The target is a STAS domain-containing protein from Endozoicomonas.

Target sequence: MVLVFDRLGENGVGSKETISGLFIKGFQESAIMQLERLAPGHFSLNGIVNFDNAVEVESEGRKLLEKDISPDGVLKVSLGNLLKGDSSTLSVCLSWIRLAQDKGGHLCLSDMPEELAALAKVCGIAPILQENSCS

Starting minibinder sequence: MSEEKVREIAEKLDISPDDVKEAAEKSGNPDGLLALIAALYEESKTEGQLRLVRDFAKEVIDYFLN

Every structure and change in binding described here is computed, not measured.

The starting design is the first running best. Its Arg51 forms a salt bridge with target Glu58 and lies near the like-charged Arg62. Its Leu52, also on helix 4, rests against target Ala54, Val55 and Glu58, with a backbone hydrogen bond to Ser91. Would R51V/L52W make the modelled complex more or less stable?

Result: Far less stable, with no reliable placement of the binder. Tryptophan may be too bulky here, but its effect cannot be separated from the loss of arginine.

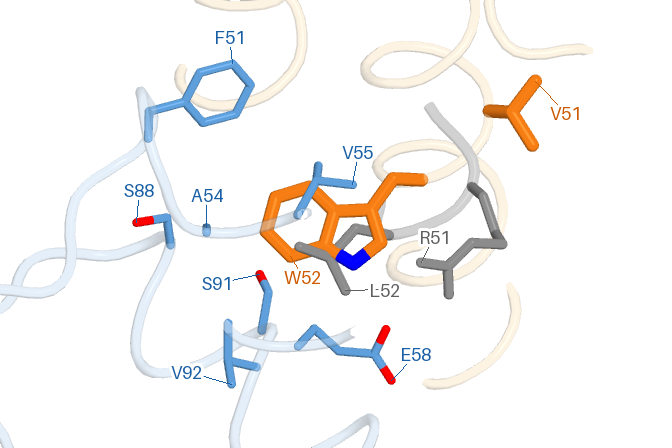
R51V/L52W near target Ala54, Val55, Glu58 and Ser91, with old side chains gray, new ones orange and target residues blue. Dashes in these pictures mark polar contacts in a single prediction; only those that persist from model to model count as bonds in the text.

Binder Gln49, on helix 4, touches target Val55. Does Q49K raise, lower or preserve predicted binding?

Result: Preserves it, and the running best stays. Lysine still touches Val55, suggesting that either long side chain can supply this contact.

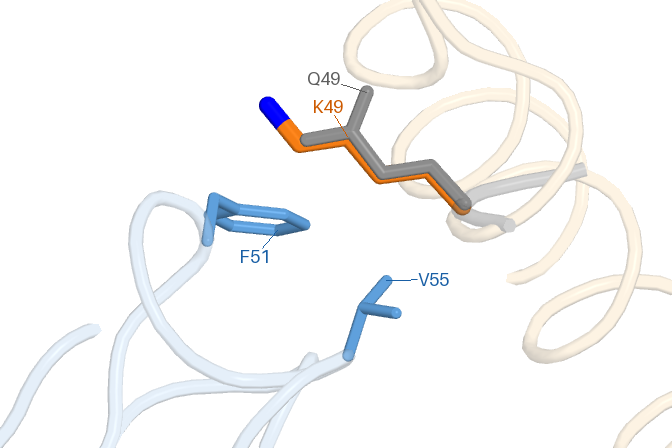
Q49K beside target Phe51 and Val55.

Binder Leu33, on helix 3, meets target Cys123 and Ile125. Binder Glu59, on helix 4, lies against target Leu94 and forms a salt bridge with Arg98. True or false: L33T/E59V would cost some predicted binding?

Result: False; predicted binding is about the same, and the pair is not kept. Thr33 hydrogen-bonds to the backbone of target Cys123, while Val59 touches target Leu94, Arg98 and Ile128. Arg98 also loses its salt bridge to binder Asp62 and gains contact with binder Lys58. The gains and losses may cancel.

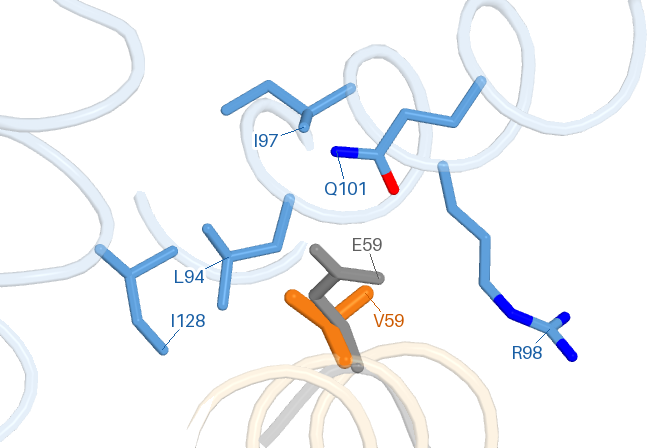
E59V among target Leu94, Arg98 and Ile128.

Binder Leu52 covers target Ala54, Val55 and Glu58. Is L52A bad news for predicted binding?

Result: Yes, predicted binding suffers. Alanine only grazes target Val55 and Ser91. Binder Arg51 loses its salt bridge and binder Phe56 loses target Leu90, although binder Asn29 and Leu36 gain contacts. A methyl group probably leaves empty space that leucine fills.

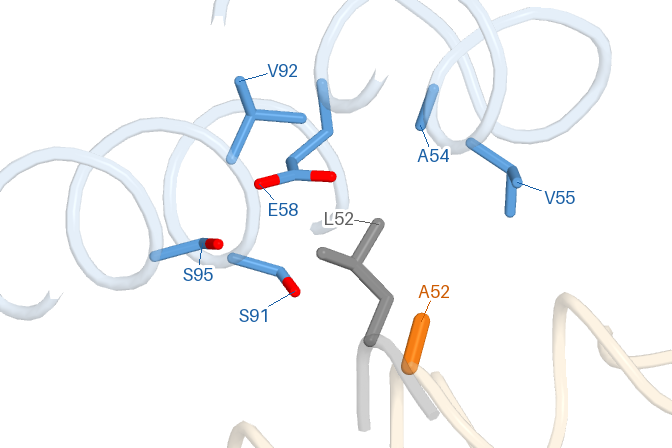
L52A facing target Ala54, Val55, Glu58 and Ser91.

Binder Gln49 and Leu52 both touch target Val55, and the Leu52 backbone hydrogen-bonds to target Ser91. With Q49K/L52P, would the modelled complex be more or less stable?

Result: Much less stable, and no dependable bound arrangement emerges. Since Q49K alone is tolerated in this design, proline is the likelier cause. It lacks the backbone NH used in helical hydrogen bonding and may distort helix 4.

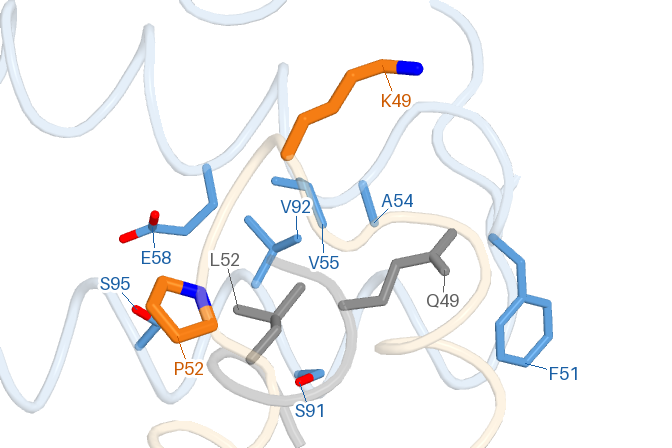
Q49K/L52P laid onto the earlier design's pose, near target Phe51, Val55 and Ser91.

Consider D55H, on helix 4, where binder Asp55 only brushes target Ser95 and Arg98. Does it raise, lower or preserve predicted binding?

Result: Preserves it, leaving the running best unchanged. Histidine makes only faint contact with Ser95, as befits a peripheral position. The salt bridge from binder Arg51 to target Glu58 disappears, along with the nearness to target Arg62, so that arrangement may be worth little overall.

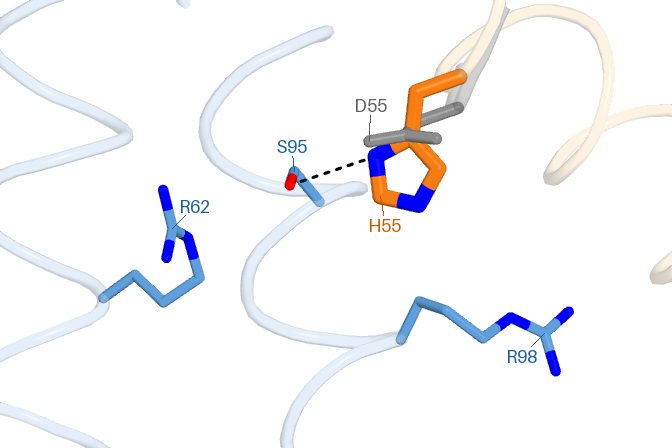
D55H near target Arg62, Ser95 and Arg98.

Binder Glu59 touches target Leu94 and pairs with the positive charge of target Arg98. True or false: E59K is expected to weaken binding?

Result: True, computed binding falls. Lysine still lies against both residues and adds a hydrogen bond to target Gln101, but the salt bridge is gone. Placing a positive charge beside Arg98 is the likely penalty.

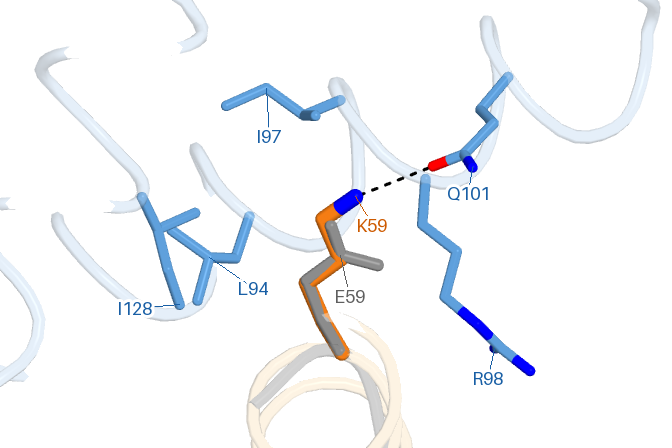
E59K beside target Leu94, Arg98 and Gln101.

Binder Leu33 contacts target Cys123 and Ile125, while binder Leu52 sits on target Ala54, Val55 and Glu58. Does L33E/L52F spell trouble for predicted binding?

Result: Yes, it weakens. Glu33 makes only a backbone-to-backbone hydrogen bond with target Cys123. Phe52 keeps leucine's neighbours and also presses on target Ser91 and Val92. Binder Leu36 and Val53 gain contacts, but binder Arg51 loses its salt bridge and binder Phe56 loses target Leu90. The larger ring may shift the helix, or glutamate may suit a nonpolar patch poorly; this mutant cannot tell the two apart.

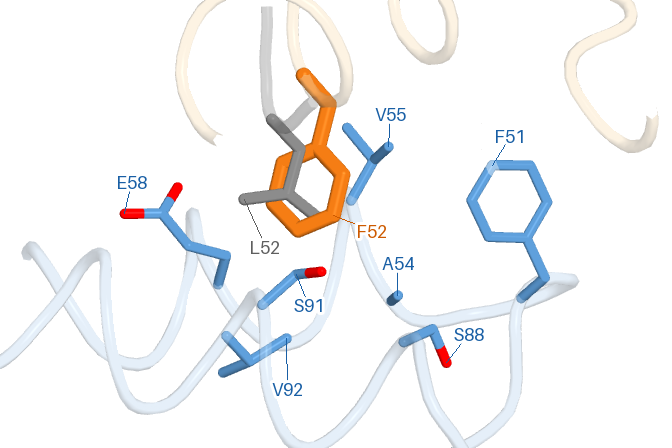
L52F among target Ala54, Val55, Glu58, Ser91 and Val92.

One turn along from Leu52 and its contacts around target Val55, binder Phe56 nestles among target Leu90, Ser91, Leu94 and Ile125. Would L52A/F56V leave the modelled complex more or less stable?

Result: Far less stable, with the binder's position left uncertain. The predicted loss exceeds that of L52A alone, suggesting that shrinking Phe56 as well strips too much hydrophobic surface from the interface.

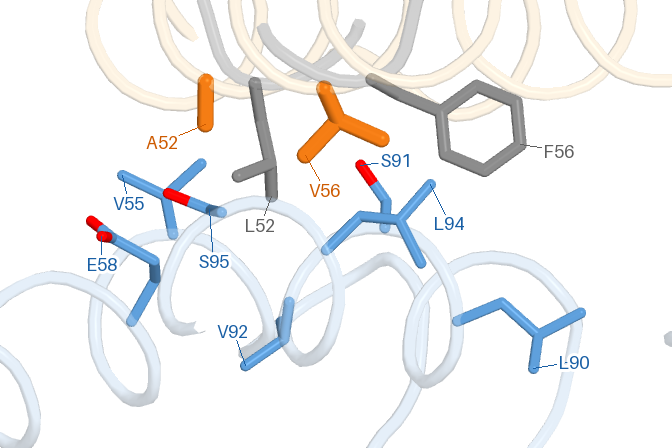
L52A/F56V laid onto the earlier design's pose, near target Val55, Leu90, Ser91 and Leu94.

Consider Y63I, near the end of helix 4, where binder Tyr63 spans target Pro127, Ile128 and Glu131. Does it raise, lower or preserve predicted binding?

Result: Lowers it sharply. Isoleucine reaches only Ile128. Binder Asn29 gains contact with target Gly124, while binder Arg51 loses its salt bridge and binder Phe56 loses target Leu90. This patch seems to need the reach and broad face of a ring, beyond simple hydrophobicity.

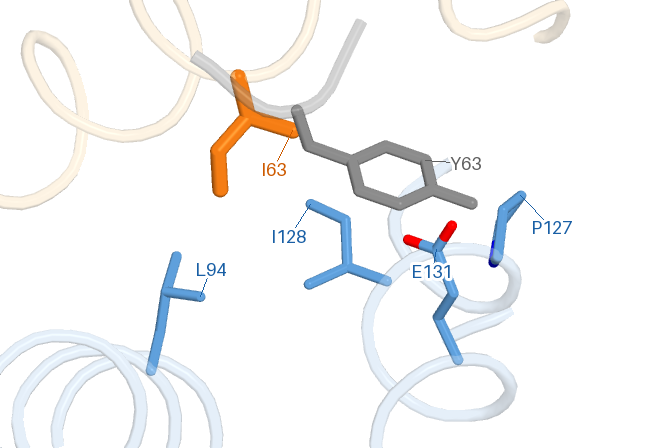
Y63I facing target Pro127, Ile128 and Glu131.

Binder Asp55 skims target Ser95 and Arg98, and its neighbour Phe56 contacts target Leu90, Ser91, Leu94 and Ile125. True or false: D55E/F56Q would cost predicted binding?

Result: True, and the predicted loss is large, with no trustworthy bound structure. Putting polar glutamine into a mostly nonpolar site is a plausible cause, given that position 55 tolerates histidine, but neither substitution is tested alone.

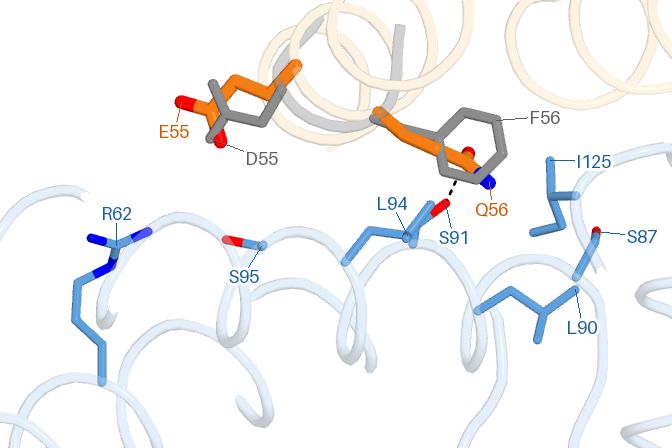
D55E/F56Q near target Leu90, Leu94, Ser95 and Ile125.

Binder Asn29, in a loop, hydrogen-bonds to the backbone of target Val122. Is N29E bad news for predicted binding?

Result: No, good news: predicted binding rises greatly, and this mutant becomes the running best. Glutamate gives up the hydrogen bond and lies against target Val122 and Gly124. Its longer side chain may fit this surface better, though the contacts do not explain so large a gain.

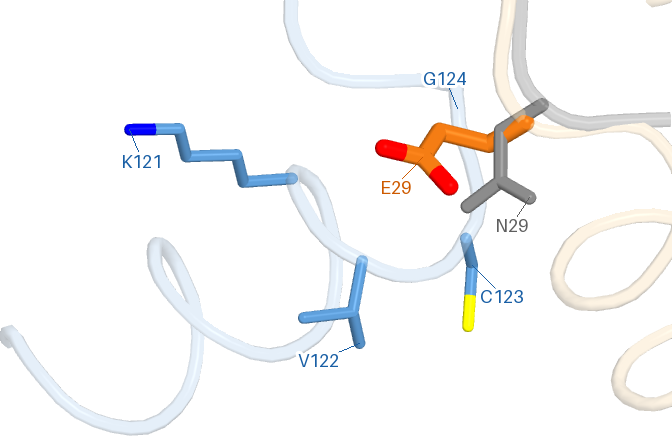
N29E beside target Lys121, Val122, Cys123 and Gly124.

Binder Gly48, on helix 4, scarcely reaches target Val55. If G48E joined N29E, would the modelled complex be more or less stable?

Result: About equally stable, so G48E is not carried forward. Glutamate does settle against Val55, but the added contact apparently brings little net benefit.

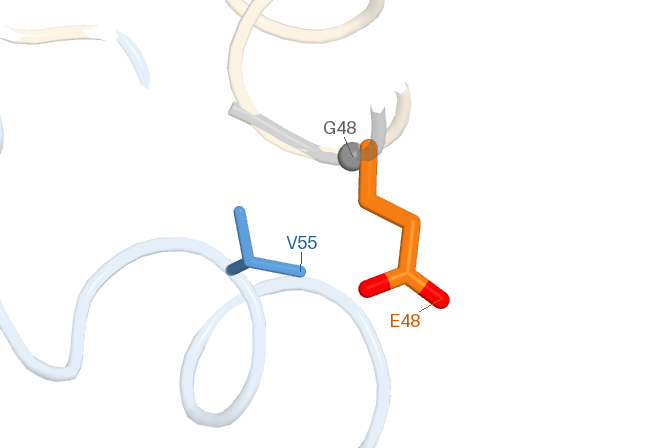
G48E next to target Val55.

Consider A39E/E43H on helix 3, where binder Ala39 has no steady contact with the target and binder Glu43 touches target Phe51. Does it raise, lower or preserve predicted binding?

Result: Raises it, and both substitutions join N29E in the running best. Glu39 reaches target Met1, Val2 and Phe51, hydrogen-bonding to the Val2 backbone and to target Ser87. His43 maintains contact with Phe51. The new reach from position 39 may help, but the gain belongs to the pair.

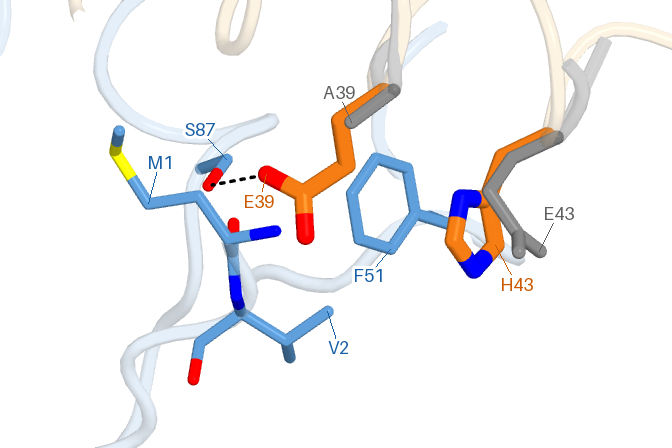
A39E/E43H with target Met1, Val2, Phe51 and Ser87.

In the running best, Glu59 lies against target Leu94 and Arg98, with a salt bridge to Arg98 and a hydrogen bond to target Gln101. True or false: E59I would cost some predicted binding?

Result: False; predicted binding improves, and E59I enters the running best. Isoleucine retains contact with Leu94 and Arg98 without either polar bond, while binder Glu39 loses touch with target Met1. A nonpolar side chain probably suits Leu94 and the hydrocarbon stem of Arg98, and avoids the cost of stripping water from a charge. This fits the earlier predictions, in which lysine loses binding and valine, paired with L33T, is tolerated.

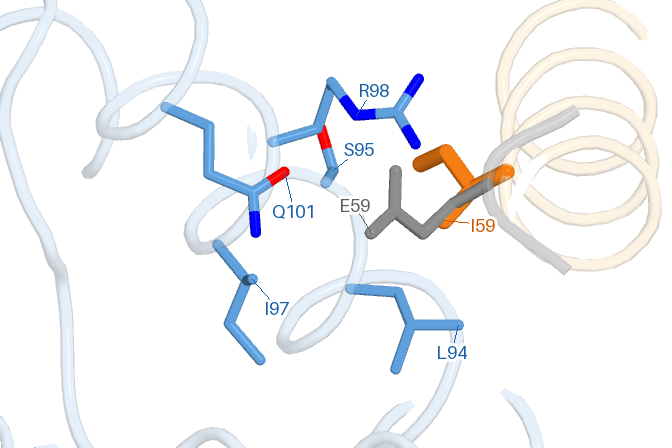
E59I among target Leu94, Arg98 and Gln101.

Binder Gln49 now touches target Val55 and hydrogen-bonds to the backbone of target Phe51. Is Q49K bad news for predicted binding in this setting?

Result: Yes, predicted binding drops, and glutamine stays. Lysine keeps the Val55 contact but loses the hydrogen bond, and binder Phe56 parts from target Leu90. The same substitution is neutral in the starting design, probably because Gln49 has no such bond to lose there.

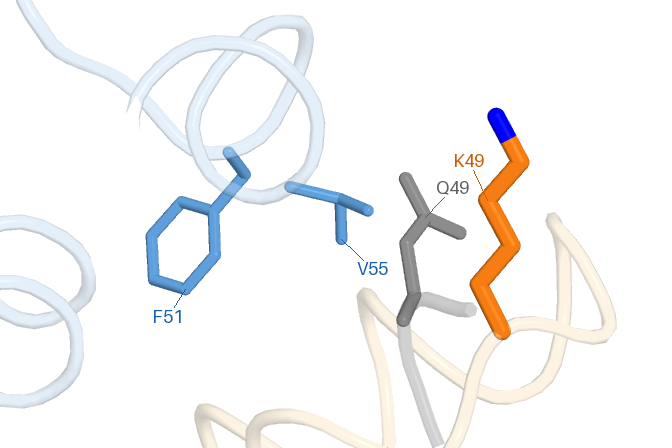
Q49K near target Phe51 and Val55.

The overall best design carries N29E/A39E/E43H/E59I. It is predicted to bind far better than the starting design, and its interface is modelled with confidence.

Final sequence: MSEEKVREIAEKLDISPDDVKEAAEKSGEPDGLLALIAELYEHSKTEGQLRLVRDFAKIVIDYFLN

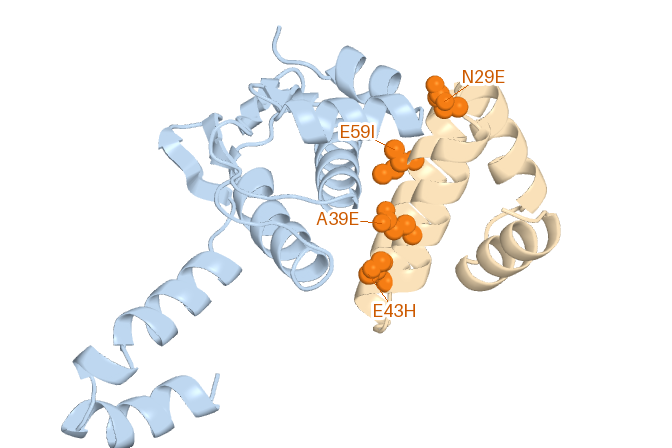
The whole final complex, with the target pale blue, the binder pale orange and side chains that differ from the start as orange spheres.

For this target, the predictions favor a largely hydrophobic face on binder helix 4. That means leucine at 52 against target Ala54 and Val55, phenylalanine at 56 among target Leu90, Leu94 and Ile125, isoleucine at 59 against target Leu94 and Arg98, and tyrosine at 63 over target Pro127 and Ile128. Polar links flank this face in the final model: binder Gln49 to the target Phe51 backbone, binder Asp62 to target Arg98, and binder Tyr63 to target Glu131.

Away from that helix, the predictions favor glutamate at binder loop position 29, against target Val122 and Gly124. They also favor binder Glu39 and His43 together beside target Phe51, with Glu39 hydrogen-bonded to target Ser87. Binder Leu36 and Leu40 add contacts nearby, though neither is tested by substitution.

The predictions argue against alanine at binder position 52, isoleucine in place of the ring at 63, a positive charge at 59, and replacing Gln49 once it holds its hydrogen bond. Mutants with proline or an aromatic ring at 52, or a smaller or polar residue at 56, are also predicted to bind worse, though each carries a second substitution.